The target was ATP synthase subunit delta from Bacilli.

Target sequence: MSETVVANRYAEALFELGQEKHILDKFVEEFTVVREVFQTEEQFVKFLTYPGINNDKKKELIEAAFKGCQKDVINTVKLLVERHHTVNVPIIIDHFIQLVNDSKGIAEATVYSVRELSSDELLKVKQSFTKRLKKEKIHITNIVDPSIMGGIKIRVGNTIYDGSISNKLKRFERNIVTANI

Starting minibinder sequence: MSEEEERELEEFMEEFIDELIRELRASEDDNPAAARRHAKRIARALSEYEAIVEWLREFFREEEEQ

All structures and effects described here were predicted by computation and judged at the binding interface, not measured.

The predicted outcome of L24K+D30E was a large loss of binding. Binder L24 had packed against target A64, with a backbone hydrogen bond to K67, while binder loop residue D30 had only grazed target K67 and G68. The mutant could not be placed reliably on the target. A charge at a hydrophobic contact was a plausible cause, although neither substitution was tested alone.

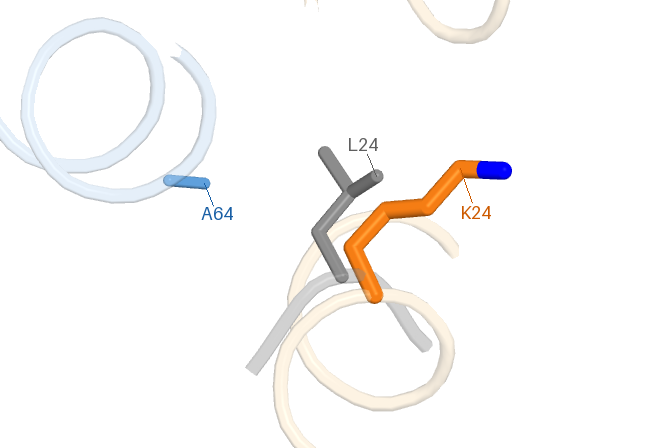
L24K near target A64, with the old side chain in gray, the new one in orange and the target in blue. The close-ups each come from a single predicted structure, whose polar contacts are dashed; a bond that most other predictions lack is treated as absent in the text.

For the E14Q mutant, predicted binding improved. In the binder's first helix, E14 had scarcely reached target N54 and K57, whereas glutamine hydrogen-bonded to the backbone of target G52. Its amide can donate a hydrogen bond, as a carboxylate cannot, which may explain the gain. Binder L20 and A43 also gained packing against target L61 and Q43, respectively. This mutant became the parent sequence.

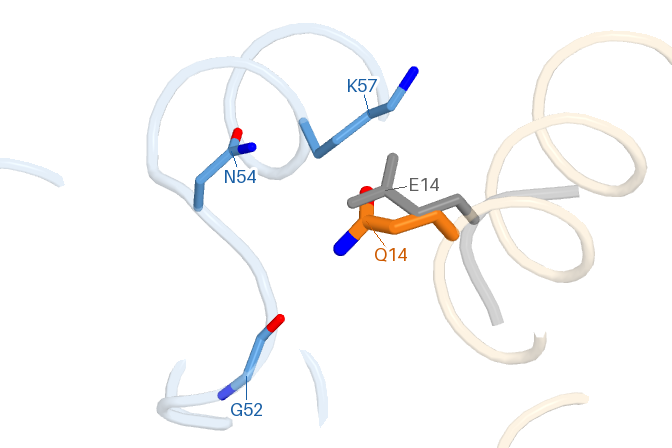
E14Q with target G52, N54 and K57.

With Q14V, the binder was expected to bind less avidly than the parent sequence. Valine, short and nonpolar, lost the hydrogen bond to target G52 and only brushed K57, while packing shifted elsewhere. The result supported a role for the amide, and Q14 was retained.

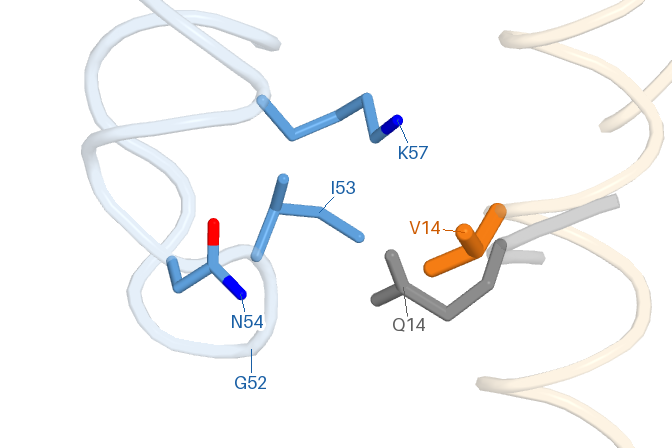
Q14V with target G52, I53, N54 and K57.

The D18S+E50Y mutant performed worse than the parent sequence in the prediction and gave no dependable binding pose. Binder D18, in the first helix, had formed a salt bridge with target K57, and binder E50, in the second, another with target K46. Both charges were removed together, so their contributions could not be separated here.

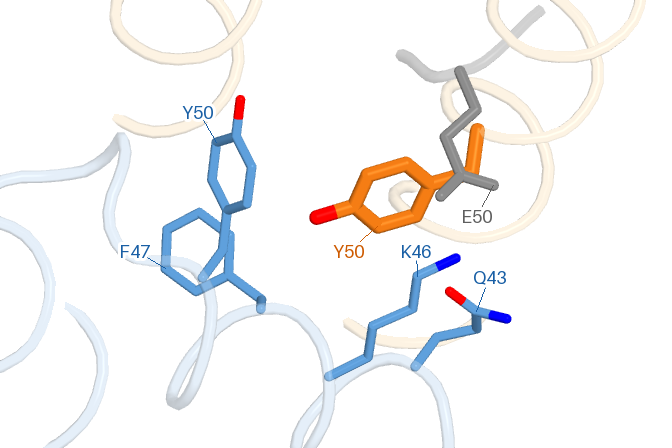
E50Y with target Q43, K46, F47 and Y50.

After A43S+Y49M, the predicted affinity was higher. Binder A43, in the second helix, had packed against target Q43, and serine added hydrogen bonds to target E41 and the backbone of F44. Binder Y49 had made marginal contact with target Y50, and methionine made no lasting contact. The small hydroxyl seemed the likelier source of the gain, but it was not isolated. Binder I17, L20 and A39 lost some packing, evidently at a tolerable cost. Both substitutions entered the parent sequence.

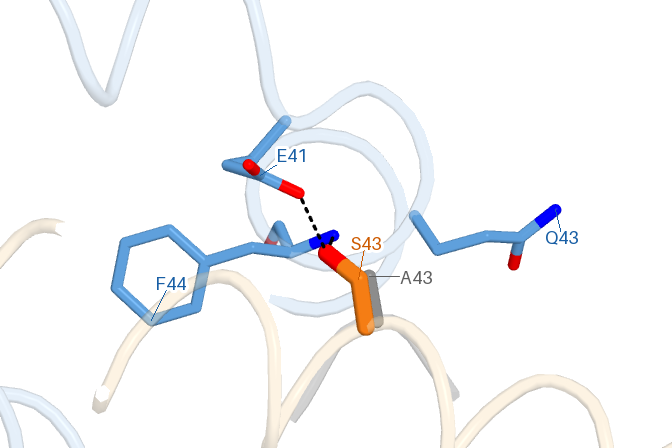
A43S with target E41, Q43 and F44.

D18S alone was likely neutral for binding. Serine replaced the salt bridge to target K57 with a hydrogen bond, suggesting that an uncharged polar partner sufficed. This pointed toward E50Y in the earlier double mutant's decline, although the parent sequence had since changed. D18 was kept.

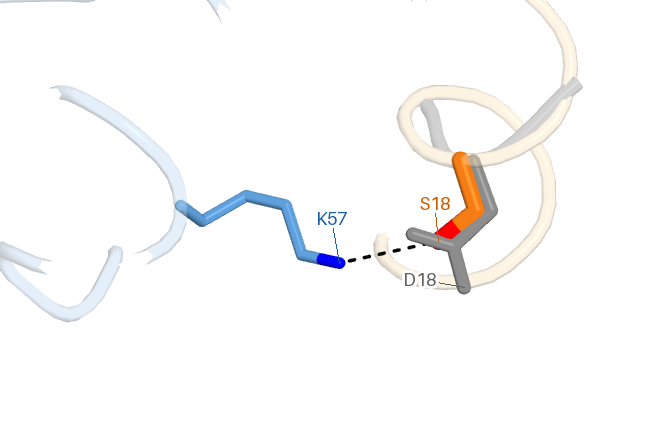
D18S with target K57.

The computed outcome of K40H was no real change in binding. In the binder's second helix, K40 had only skimmed target E41, while histidine packed against it and formed a hydrogen bond. These added contacts brought no evident benefit, and the substitution was not adopted.

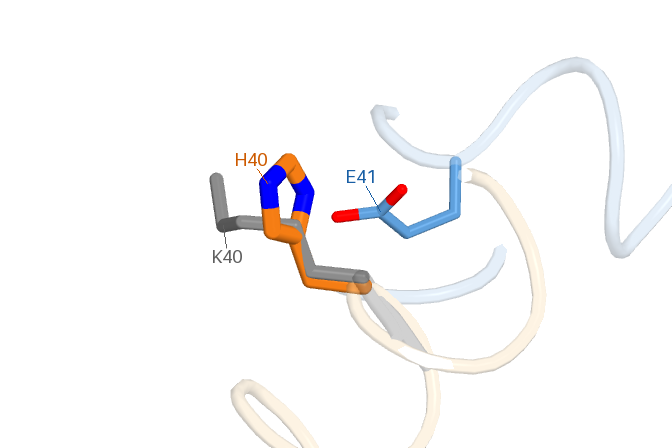
K40H with target E41.

For the L46F mutant, binding probably improved. Binder L46, in the second helix, had packed against target F47, and phenylalanine extended this contact to Q43, K46 and Y50. The broad ring presumably covered this partly aromatic surface more fully. Binder I17, L20 and A39 also recovered their packing against target I53, L61 and F44, respectively. F46 was carried into the parent sequence.

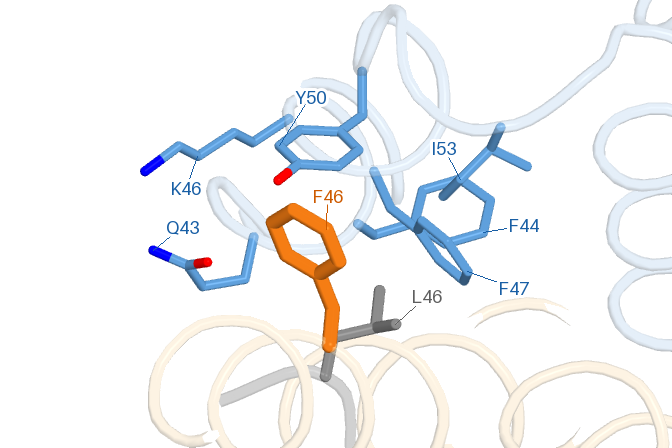
L46F with target Q43, F44, K46, F47, Y50 and I53.

With H38R, the binder was predicted to bind much as before. Binder H38, in the second helix, had rested against target A65. Arginine additionally packed against K67 and hydrogen-bonded to the backbone of A64, A65 and K67. The contacts did not explain the lack of a gain, and histidine remained.

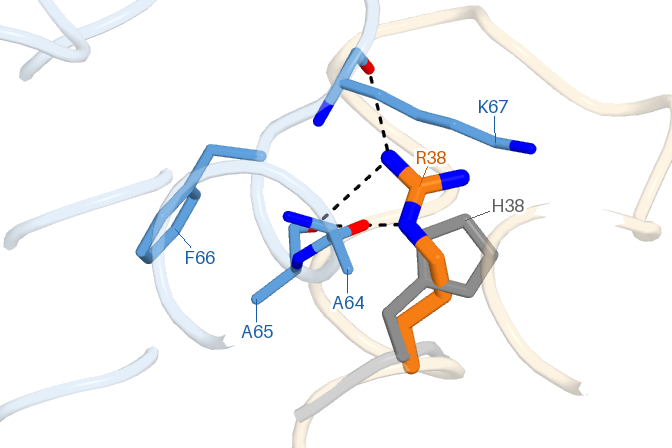
H38R with target A64, A65, F66 and K67.

The D18V+F46L mutant was computed to perform worse than the parent sequence. Valine gave up the salt bridge to target K57, and leucine kept contact with target Q43 and F47 but no longer reached K46 or Y50. Binder I17 and L20 also lost packing. Undoing L46F could have accounted for the decline, so the cost of D18V remained uncertain.

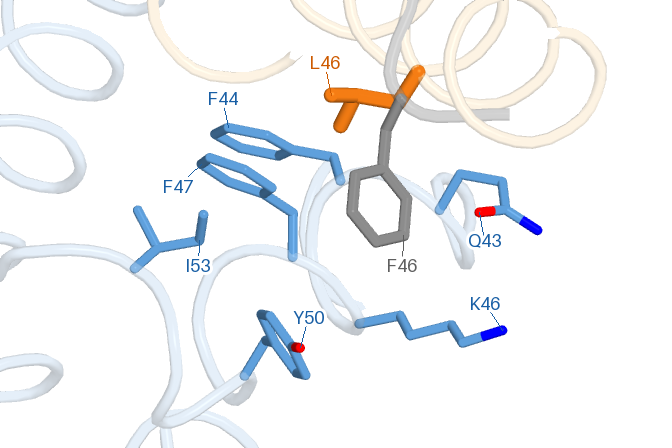
F46L with target Q43, F44, K46, F47, Y50 and I53.

After A35R+K40R, both in the binder's second helix, the modelled affinity was lower. R35 kept alanine's contact with target F66, reached C69 and hydrogen-bonded to the backbone of K67, but binder P32 lost its packing against target E30 and G68. R40 still touched target E41, without the salt bridge that lysine formed in this parent sequence. Either crowding near P32 or the lost ion pair could have been responsible, and neither substitution was kept.

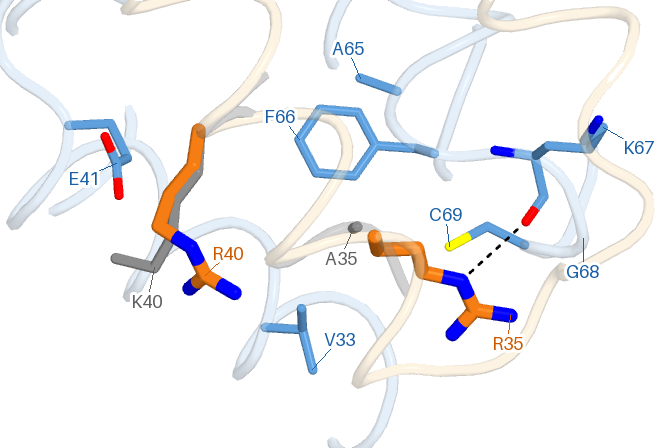
A35R+K40R with target V33, E41, A65, F66, K67, G68 and C69.

E10Y was likely neutral for binding relative to the parent sequence. Binder E10, in the first helix, had no persistent target contact. Tyrosine gained a hydrogen bond to target N54, while binder K40 lost packing against target E41. A bond at the margin of the interface may have been worth little, and E10 stayed.

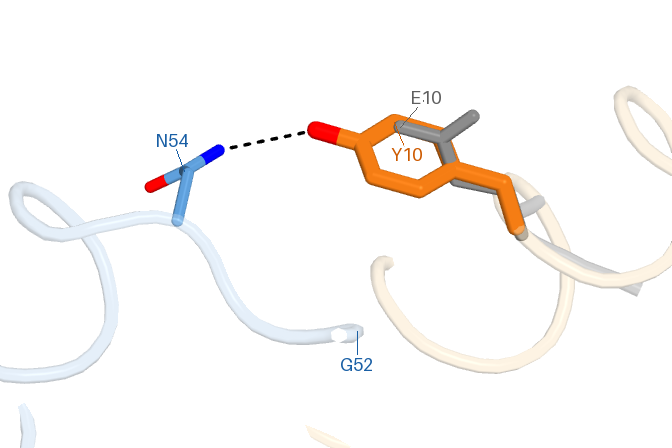
E10Y with target G52 and N54.

The predicted outcome of R36E was a loss of binding. From the binder's second helix, R36 had packed against target V33 and E36 and formed a salt bridge with the latter. Glutamate lost these contacts and placed a negative charge near target E36 and E41. Attraction had probably turned into repulsion, and arginine was retained.

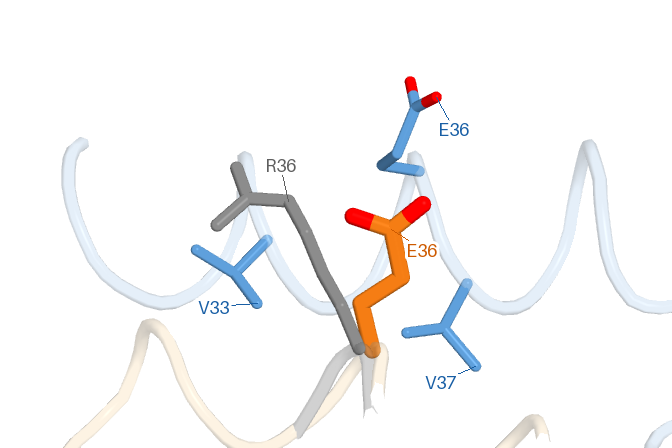
R36E with target V33, E36 and V37.

For the D30A mutant, predicted binding was essentially unchanged. Aspartate and alanine alike made only glancing contact with target G68 from the binder's loop, and binder I42 lost its contact with target A65. D30 was kept, but its apparent unimportance made L24K the more suspect substitution in L24K+D30E.

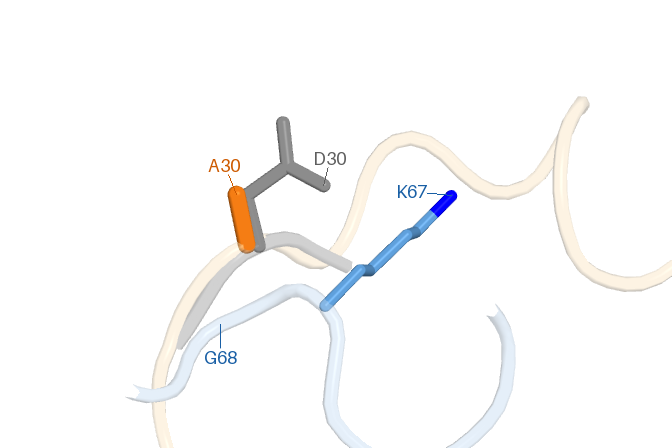
D30A with target K67 and G68.

With I42A, the binder was expected to bind far less avidly. Binder I42, in the second helix, had packed into the hydrophobic patch formed by target F44, F47, L61 and A65. Alanine was probably too small to fill this space, and no credible pose was obtained. The parent sequence stood.

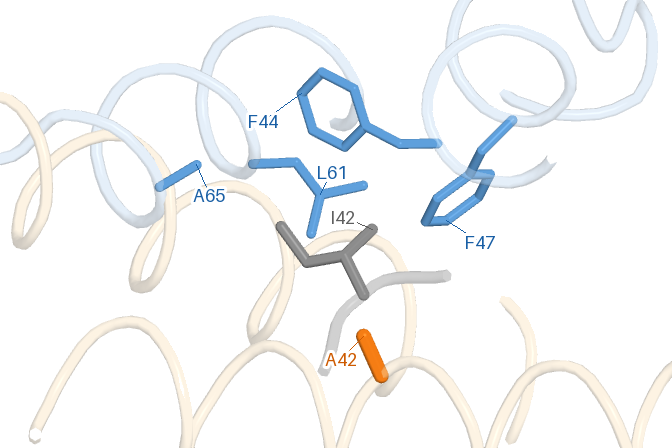
I42A laid onto the pose of the parent sequence, with target F44, F47, L61 and A65.

The best design combined E14Q+A43S+L46F+Y49M. It had a confidently modelled interface and was predicted to bind far better than the starting design.

Final sequence: MSEEEERELEEFMQEFIDELIRELRASEDDNPAAARRHAKRISRAFSEMEAIVEWLREFFREEEEQ

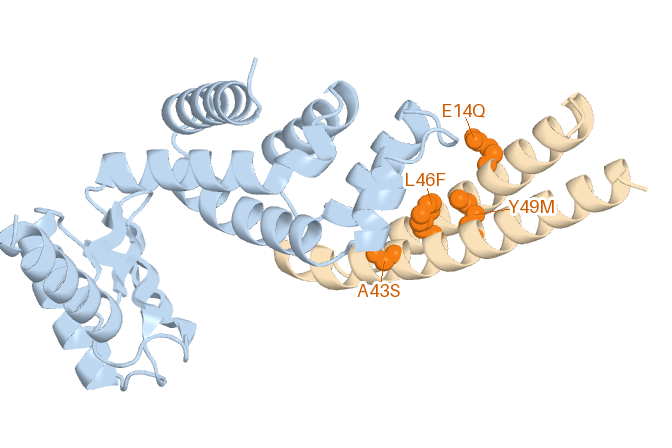
The final complex, with the target in pale blue, the binder in pale orange and side chains differing from the start as orange spheres.

The predictions favored a hydrophobic core, with a bulky aliphatic side chain at binder position 42 against target F44, F47, L61 and A65, and an aromatic ring at 46 against target F47 and Y50. Binder I17, L20, I21 and L24 extended this packing across target I53, L61 and A64, although none was varied alone. Around the core, they favored arginine at binder position 36, opposite target E36, and glutamine at 14, although its bond to target G52 was not evident in the final model. Less certain were serine at binder position 43, an acid at 50 facing target K46, and a polar partner at 18 for target K57.

The changes to avoid were shrinking binder residues 42 or 46, placing an acid at 36 or valine at 14 and, more tentatively, introducing lysine at 24 or arginine at both 35 and 40. Extra hydrogen bonds from binder positions 10, 38 and 40 gave no predicted advantage.